Researcher: The target is the PAAR motif-containing protein from Hyphomicrobiales, possibly one domain of it.

Target sequence: MHGIARRPVDIAGGNQLSGQQHFVFSEGFEVVVLGDLVQAHGFPPHSPPPPMVHGSPFVFINAIPVCREGHQASCGHATSGSPLVFLET

Starting nanobody: QVQLQESGGGLVQAGGSLRLSCAASGSISNILSMGWYRQAPGKLRELVAAIYRGGGTDYADSVKGRFTISRDNAKNTVYLQMNSLKAEDTAVYYCNALKRKYYKAEHYWGQGTQVTVSS

Computed backbone of the complex, before any changes:
């Protein structure tokens, strides 16, 4: 089980910042979905802001895969996730 | 494969306006977002604006209130309206698209268009 990724508190080398959905929350934070941008955090490929490029094959918000701990941004960093709300995949 | 073609760049006086266009072609199904990035010489590429499939947008703080991103879905084209241009806006502007492939995604980049703001 892996914690659901949340904006802006979770990190994939940089904070989870930009998002596509603003109506589903975990612990008061917006849930991160595939394609959401991570704050730029160094030289390429960690800049410009890398998107989340892995997501859940089973859990979706507005038909977009949800991200959780271990899913990667395009820079290769894995996101952290919630200590309280989990996905199996 | 997604191909992105930018247009509308050029030389403009400070305080002026330009409108950039980015036409997407090829395998353009399942695009999650399109956006504009810019890079000045000796600087890192930075986000300028993004527009998402659902219509939401994000802007860099330095351009909020001056720049507007919009999309024409029928033409698979995104626009960047740039108003109140400043010398600091001088850069190569790149179009980006993020295409979903099931539960994964991949970037595509355009070749860039130069914007030069003279004082």
């Amino acid at each position: 089980m892996h914690g659901i990724a949340r904006r802006p508190v979770d990190i994939a080398g940089g904070n989870q910042l930009s998002g596509q959905q603003h109506f589903v929350f975990s612990e008061g934070f917006e849930v991160v979905v595939l394609g959401d941008l991570v704050q730029a955090h160094g030289f390429p490929p960690h800049s410009p802001p890398p998107p989340m490029v892995h997501g859940s094959p089973f859990v979706f918000i507005n038909a977009i895969p949800v991200c959780r701990e271990g899913h990667q941004a395009s820079c290769g960093h894995a996101t952290s996730g919630s200590p309280l709300v989990f996905l199996e995949t | 494969q997604v191909q992105l073609q930018e247009s509308g760049g050029g030389l403009v006086q400070a305080g002026g306006s330009l409108r950039l266009s980015c036409a997407a072609s090829g395998s353009i199904s399942n695009i999650l977002s399109m956006g504009w990035y810019r890079q000045a010489p000796g600087k890192l590429r930075e986000l300028v604006a993004a527009i998402y499939r659902g219509g939401g947008t994000d802007y860099a703080d330095s351009v909020k209130g001056r720049f507007t991103i919009s999309r024409d879905n029928a033409k698979n084209t995104v626009y960047l309206q740039m108003n109140s241009l400043k010398a600091e806006d001088t850069a190569v502007y790149y179009c980006n698209a993020l295409k979903r492939k099931y539960y994964k995604a991949e970037h595509y980049w355009g070749q860039g268009t130069q914007v030069t703001v003279s004082s």

Modeller: Structures and binding effects alike are computed here: treat them as a model's reasonable guesses, not as measurements.

Researcher: The first variant is Y52H/L98M/Y103F, with one mutation in CDR2 and two in CDR3. How does it compare with the starting design, our first baseline?

Modeller: It is predicted to bind far worse. In the baseline, Y52 packs against target Q20, L98 against G35 and P51, and Y103 against G55, P57 and P65, with a backbone-to-backbone H-bond to G55. The model finds no placement it trusts for the variant, so no new contacts can be read. H52 is smaller and more polar than Y, which may weaken the CDR2 contact, but the three mutations can't be separated.

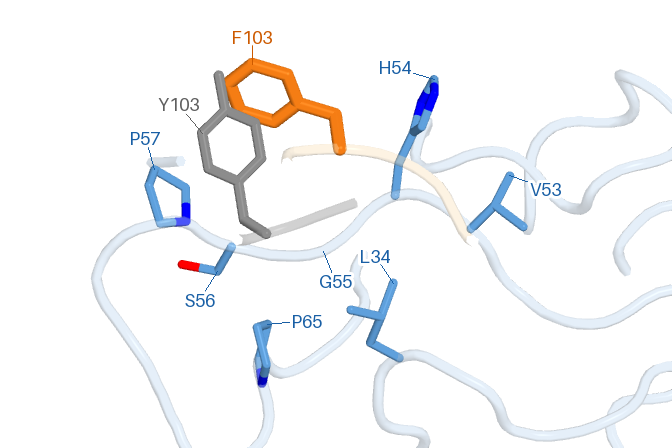
Y103F, with the old side chain in gray, the new one in orange and target residues including G55, P57 and P65 in blue; the variant is laid onto the earlier design's pose. Here and below, any dashes link polar atoms that lie close in one sampled model; some don't hold up in repeat predictions, and the text doesn't count them.

Researcher: Next is L32Y/Y52F/L98I, which touches CDR1, CDR2 and CDR3 at once. What happens?

Modeller: The predicted effect is strongly negative, and again no reliable pose emerges. L32 had packed on target L34, a contact between two greasy side chains. Y32 brings a polar hydroxyl to that spot, a possible reason for the loss. F52 and I98 could equally contribute.

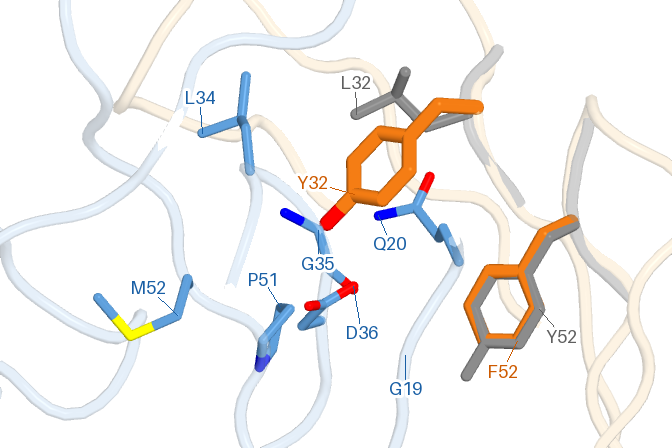
Y52F and L32Y near target residues Q20, L34 and G35, laid onto the earlier design's pose.

Researcher: What about L32A/Y102F/A105G? It trims CDR1 and two places in CDR3.

Modeller: This variant is predicted to diminish binding severely, without a dependable arrangement at the interface. A32 offers much less hydrophobic surface to target L34 than L32 does. A105 normally packs on L34 and V53 and shares a backbone-to-backbone H-bond with V53; G105 lacks its methyl group. Y102 has only slight contact with the target, to L34, P57 and P65. The smaller side chains at 32 and 105 probably hurt, though neither is tested alone.

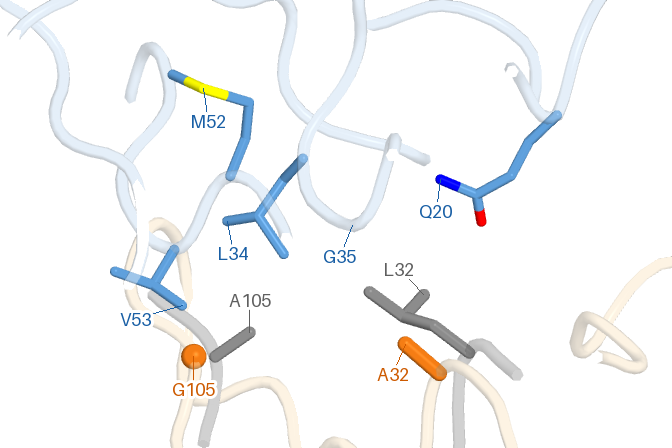
A105G and L32A, with target residues L34, G35 and V53 among those drawn.

Researcher: Now two basic CDR3 residues change together, in R100L/K104G. Does the baseline hold?

Modeller: It holds: the variant is predicted to bind far worse, with its pose unresolved. The side chain of R100 H-bonds to the backbone of target A63 and packs on L34 and P65, while K104 packs on H54. L100 can't form a side-chain H-bond, and G104 has no side chain to pack. Either loss could matter.

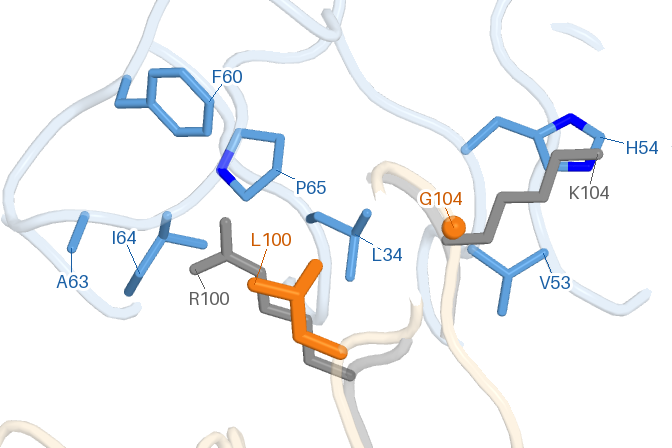
R100L and K104G, with target residues L34, H54, A63 and P65 among those drawn.

Researcher: Y52S/Y103R replaces an aromatic residue in each of CDR2 and CDR3. How does it fare?

Modeller: Binding is again predicted to drop sharply, and the model can't settle the complex. S52 is far smaller than the Y that packs on target Q20. R103 puts a positive charge where Y103 had packed beside P57 and P65, a plausible mismatch. The pair leaves the blame shared.

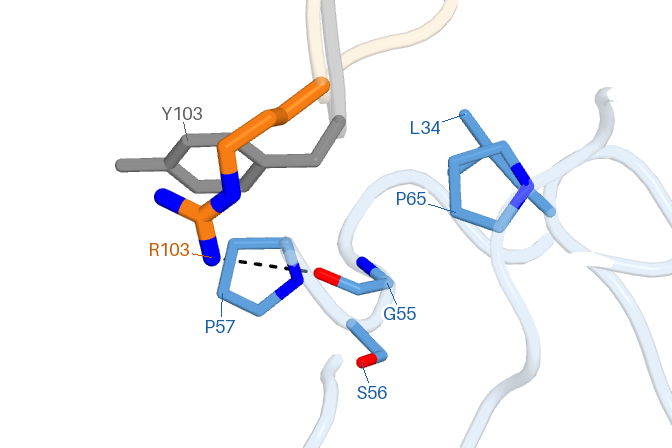
Y103R beside target residues G55, S56, P57 and P65.

Researcher: And D58P/Y103G, with D58 in CDR2 and Y103 in CDR3?

Modeller: The predicted effect is negative, and large. D58 only grazes target S18 and G19, whereas Y103 has substantial contacts with G55, P57 and P65. G103 removes that side chain altogether, which probably costs packing. P58 could also disturb the loop, and with no confident pose the two can't be told apart.

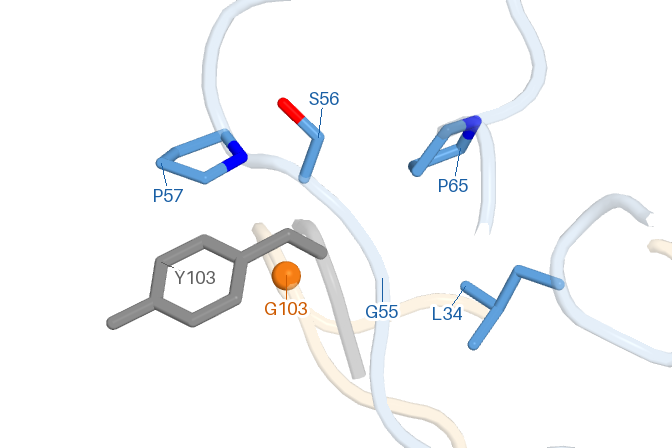
Y103G beside target residues G55, S56, P57 and P65.

Researcher: D58H/K104Y puts a ring at both positions. Better or worse than the baseline?

Modeller: Worse, by the prediction, though this time the pose is readable. H58 gains packing on target L17 and L37, and Y104 keeps K104's contact with H54. Elsewhere, the backbone H-bond from R45 to target S47 disappears, as does W109's packing on P48. Those framework losses may outweigh the new CDR2 contacts.

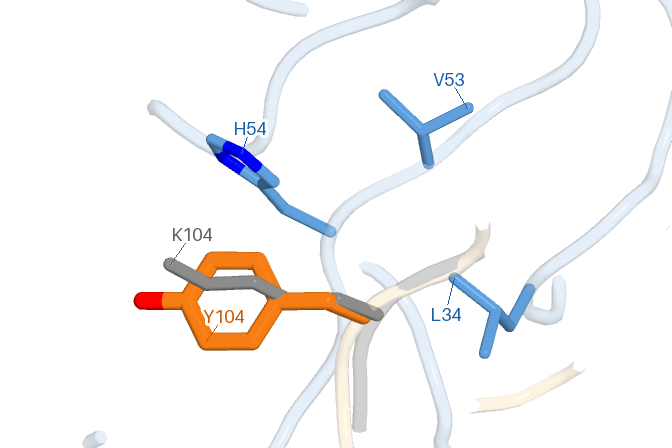
K104Y, with target residues L34, V53 and H54.

Researcher: D58I/H107Q pairs a hydrophobic CDR2 residue with an amide in CDR3. What does the model say?

Modeller: This variant is predicted to boost binding greatly, so I58 and Q107 enter the baseline. I58 packs on target G19, which D58 barely reached. H107 had brushed P51 and S74; Q107 packs on P51 and H-bonds to S74. The side chain of Y52 also gains an H-bond to the backbone of G35, although R45 loses its H-bond to S47. Q107's polar amide suits S74, but the pair shares the credit.

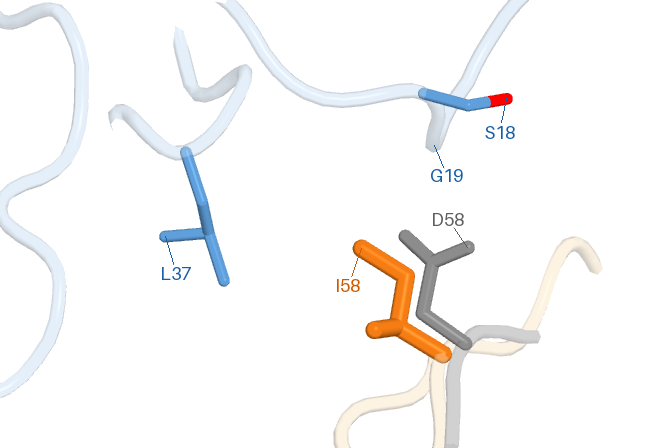
D58I, with target residues S18, G19 and L37.

Researcher: From that baseline, I58D/K104Y restores the original D58 and changes K104. Does it matter?

Modeller: Hardly: predicted binding is about the same, and the baseline stays. D58 drops back to slight contact with target S18, Y104 only skims L34, V53 and H54, and Y52 loses its H-bond to G35. With Q107 still present, this hints that I58 isn't essential, unless Y104 compensates.

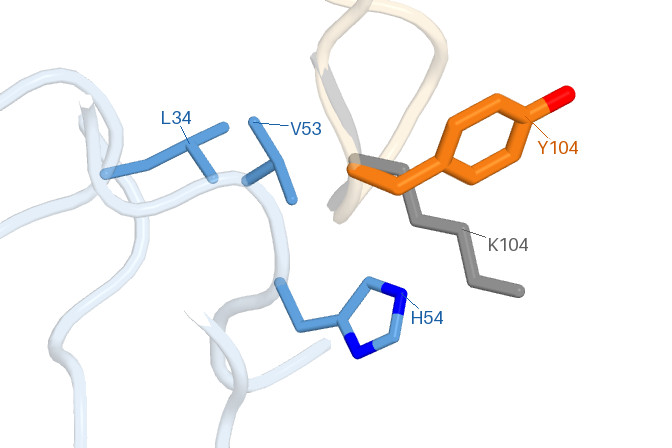
K104Y, with target residues L34, V53 and H54.

Researcher: What if I58 is shortened and L98 loses its side chain, as I58V/L98G?

Modeller: The variant is predicted to bind much worse. V58 makes only light contact with target S18, and G98 has no lasting contact where L98 packed on G35 and P51. W109 also leaves P48. The missing hydrophobic side chain at 98 is a likely contributor, but V58 changes too.

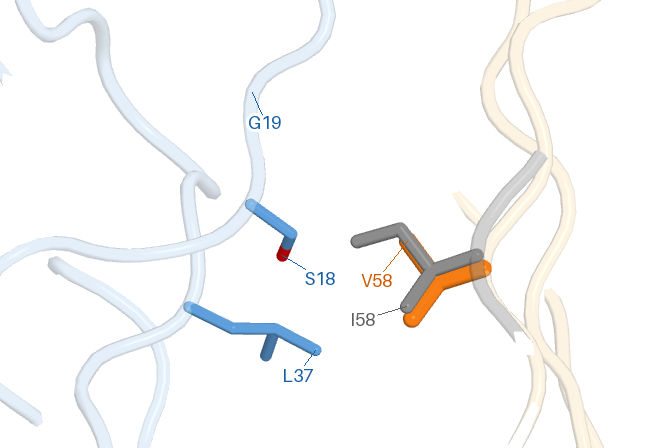
I58V, with target residues S18, G19 and L37.

Researcher: Y102G/K104Y alters two CDR3 positions. What is the effect against the same baseline?

Modeller: Essentially none is predicted, so neither mutation is kept. G102 still lightly touches target L34 and P65, losing only Y102's brush with P57, and Y104 packs on H54 as K104 did. Y102 probably contributes little through its side chain.

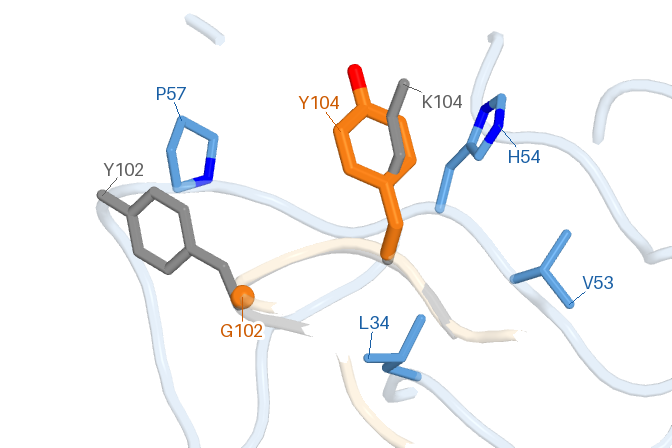
K104Y and Y102G, with target residues L34, V53, H54 and P57.

Researcher: S33Y/L98I/K104Y adds a CDR1 mutation to two in CDR3. How does it do?

Modeller: Binding is predicted to be worse. Y33 newly packs on target L37, where S33 had no steady contact, and Y104 stays on H54. But I98 keeps P51 and gives up G35, while Y52 loses its H-bond to G35. The lost polar contact may play a part; the added aromatic ring doesn't rescue the variant.

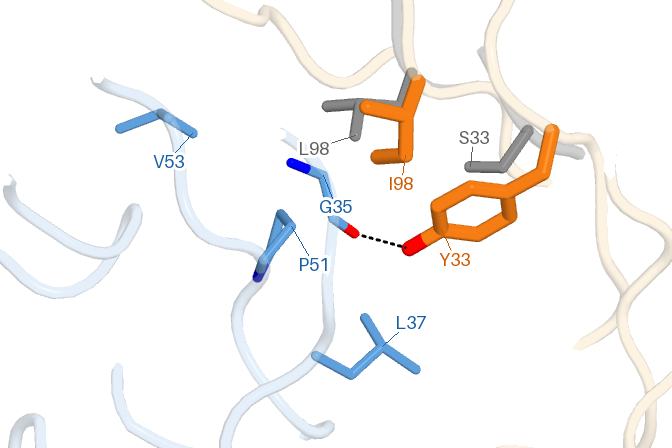
L98I and S33Y, with target residues G35, L37, P51 and V53.

Researcher: L98V/Y102G trims both of its CDR3 positions. Where does that leave us?

Modeller: Level with the baseline, as far as the model can tell, so L98 and Y102 remain. V98 holds on to target P51 but not G35, and G102 keeps faint contact with L34 and P65. Y52's H-bond to G35 goes too. A shorter hydrophobic residue at 98 seems adequate.

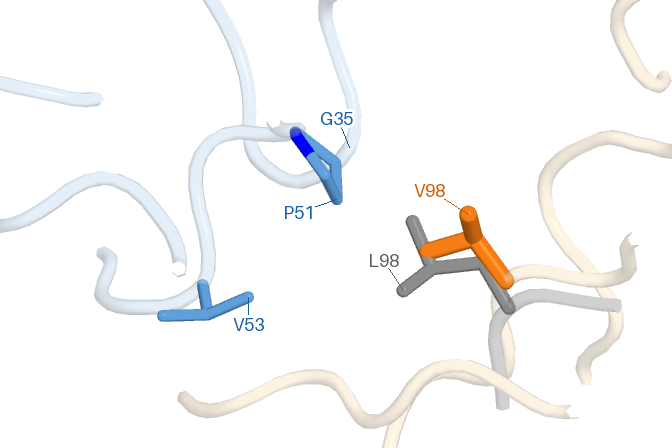
L98V, with target residues G35, P51 and V53.

Researcher: Then L98P/Y103H/A105M, all three in CDR3?

Modeller: This one is predicted to bind far worse, and no interface can be read with confidence. It alters L98, which packs on G35 and P51; Y103, now packing on P57 and paired with G55 through the backbone; and A105, beside L34 and V53. M105 is much bulkier than A and may crowd that site, but P98 or H103 could be as damaging.

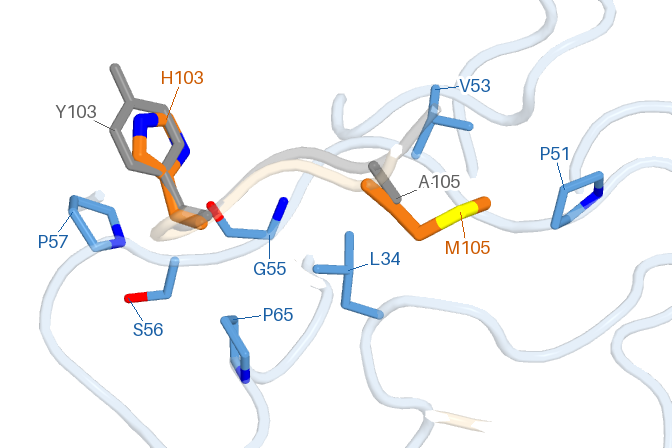
Y103H and A105M, with target residues L34, V53, G55 and P57 among those drawn.

Researcher: L32F/Y102L swaps one hydrophobic CDR1 residue for another and changes Y102 again. Any shift?

Modeller: No meaningful change is predicted, and the baseline stands. F32 packs on target G35 as well as L34, while L102 keeps only a light touch on P65. Y103 gains S56, but L44 loses P44. An aromatic residue without a hydroxyl appears tolerable at 32.

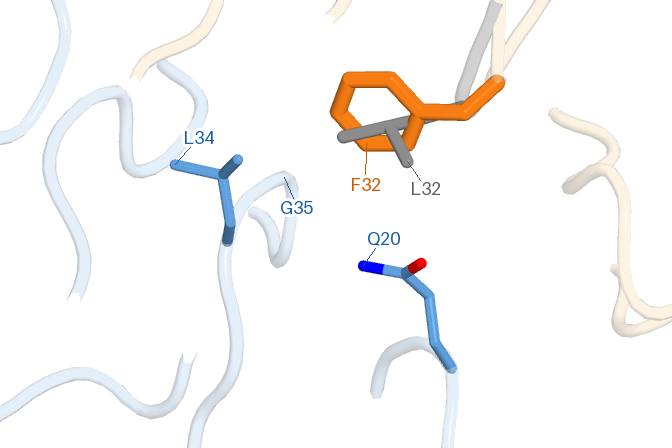
L32F, with target residues Q20, L34 and G35.

Researcher: I58D/L98V/R100Q returns D58 and changes two CDR3 residues. What is predicted?

Modeller: Better binding, so D58, V98 and Q100 join Q107 in the baseline. Q100 keeps the side-chain H-bond to the backbone of target A63 and the packing on L34, though it gives up P65. V98 still packs on P51, and L32 gains I64. Q100 is uncharged yet still polar, which may be enough here. The gain belongs to the trio.

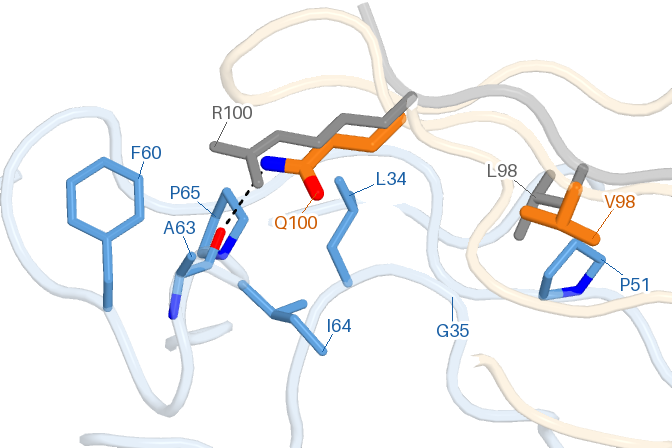
R100Q and L98V, with target residues L34, P51, A63 and P65 among those drawn.

Researcher: Against this baseline, Y52E/K104R changes CDR2 and CDR3. How does it rank?

Modeller: It is predicted to bind worse. E52 still packs on target Q20 and R104 still packs on H54, so the listed contacts don't explain the drop. E52 does swap an aromatic ring for a negative charge, a possible cause.

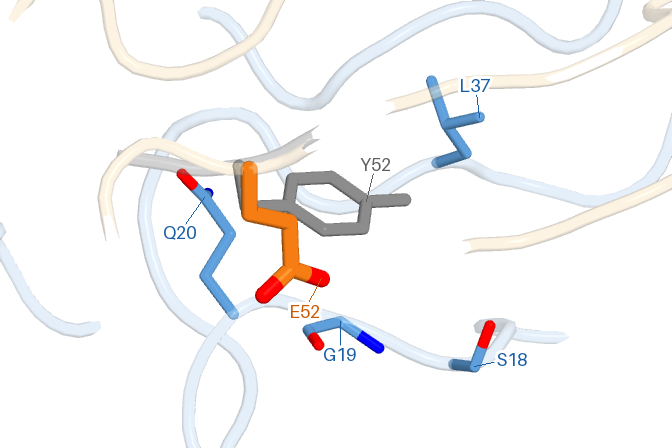
Y52E, with target residues S18, G19, Q20 and L37.

Researcher: And Y52W/Y103F, which keeps both positions aromatic?

Modeller: The predicted effect is positive, and both mutations are carried forward. W52 packs on target S18, G19, Q20, G35, D36 and L37, where Y52 had only Q20. F103 retains the backbone pairing with G55 and the packing on P57, so its hydroxyl seems dispensable. R53 also gains I64. W's larger aromatic surface probably helps, though F103 may share the credit.

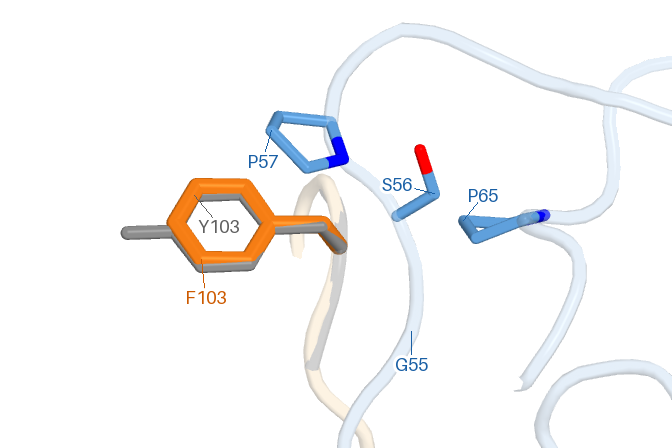
Y103F, with target residues G55, S56, P57 and P65.

Researcher: Which design is the overall best, then?

Modeller: That last variant. It carries Y52W/L98V/R100Q/Y103F/H107Q relative to the start, and is predicted to bind far better.

Final design: QVQLQESGGGLVQAGGSLRLSCAASGSISNILSMGWYRQAPGKLRELVAAIWRGGGTDYADSVKGRFTISRDNAKNTVYLQMNSLKAEDTAVYYCNAVKQKYFKAEQYWGQGTQVTVSS

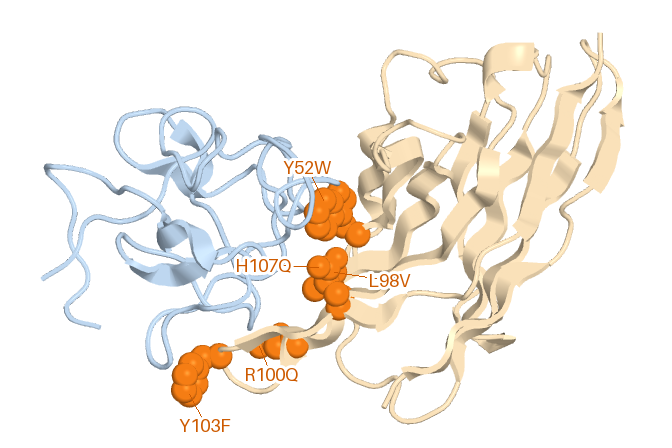
The whole final complex, with the target in pale blue, the binder in pale orange and the side chains that differ from the start as orange spheres.

Researcher: What does this target want from a binder?

Modeller: The predictions favor a broad aromatic residue at 52, ideally W, over the target's S18–Q20 and G35–L37 stretches; H, S and E all sit in losing variants. CDR3 carries much of the rest. Position 98 favors a modest hydrophobic such as V against P51, not G or P. Position 100 needs a polar side chain that can reach the backbone of A63: R and Q do, L can't. Position 103 suits Y or F by P57, while R, G and H appear only in losing variants. Small A105 looks best kept beside L34 and V53, and Q107 suits P51 and S74.

At 32, a hydrophobic L or F fits L34; A and Y look riskier. Positions 58 and 102 seem forgiving, though P58 and H58 occur in losing variants. At 104, K is the safe choice: Y gives mixed results, and G and R appear only in losing variants. Most of these mutations were tested together, so each lesson is a lead, not a proven rule.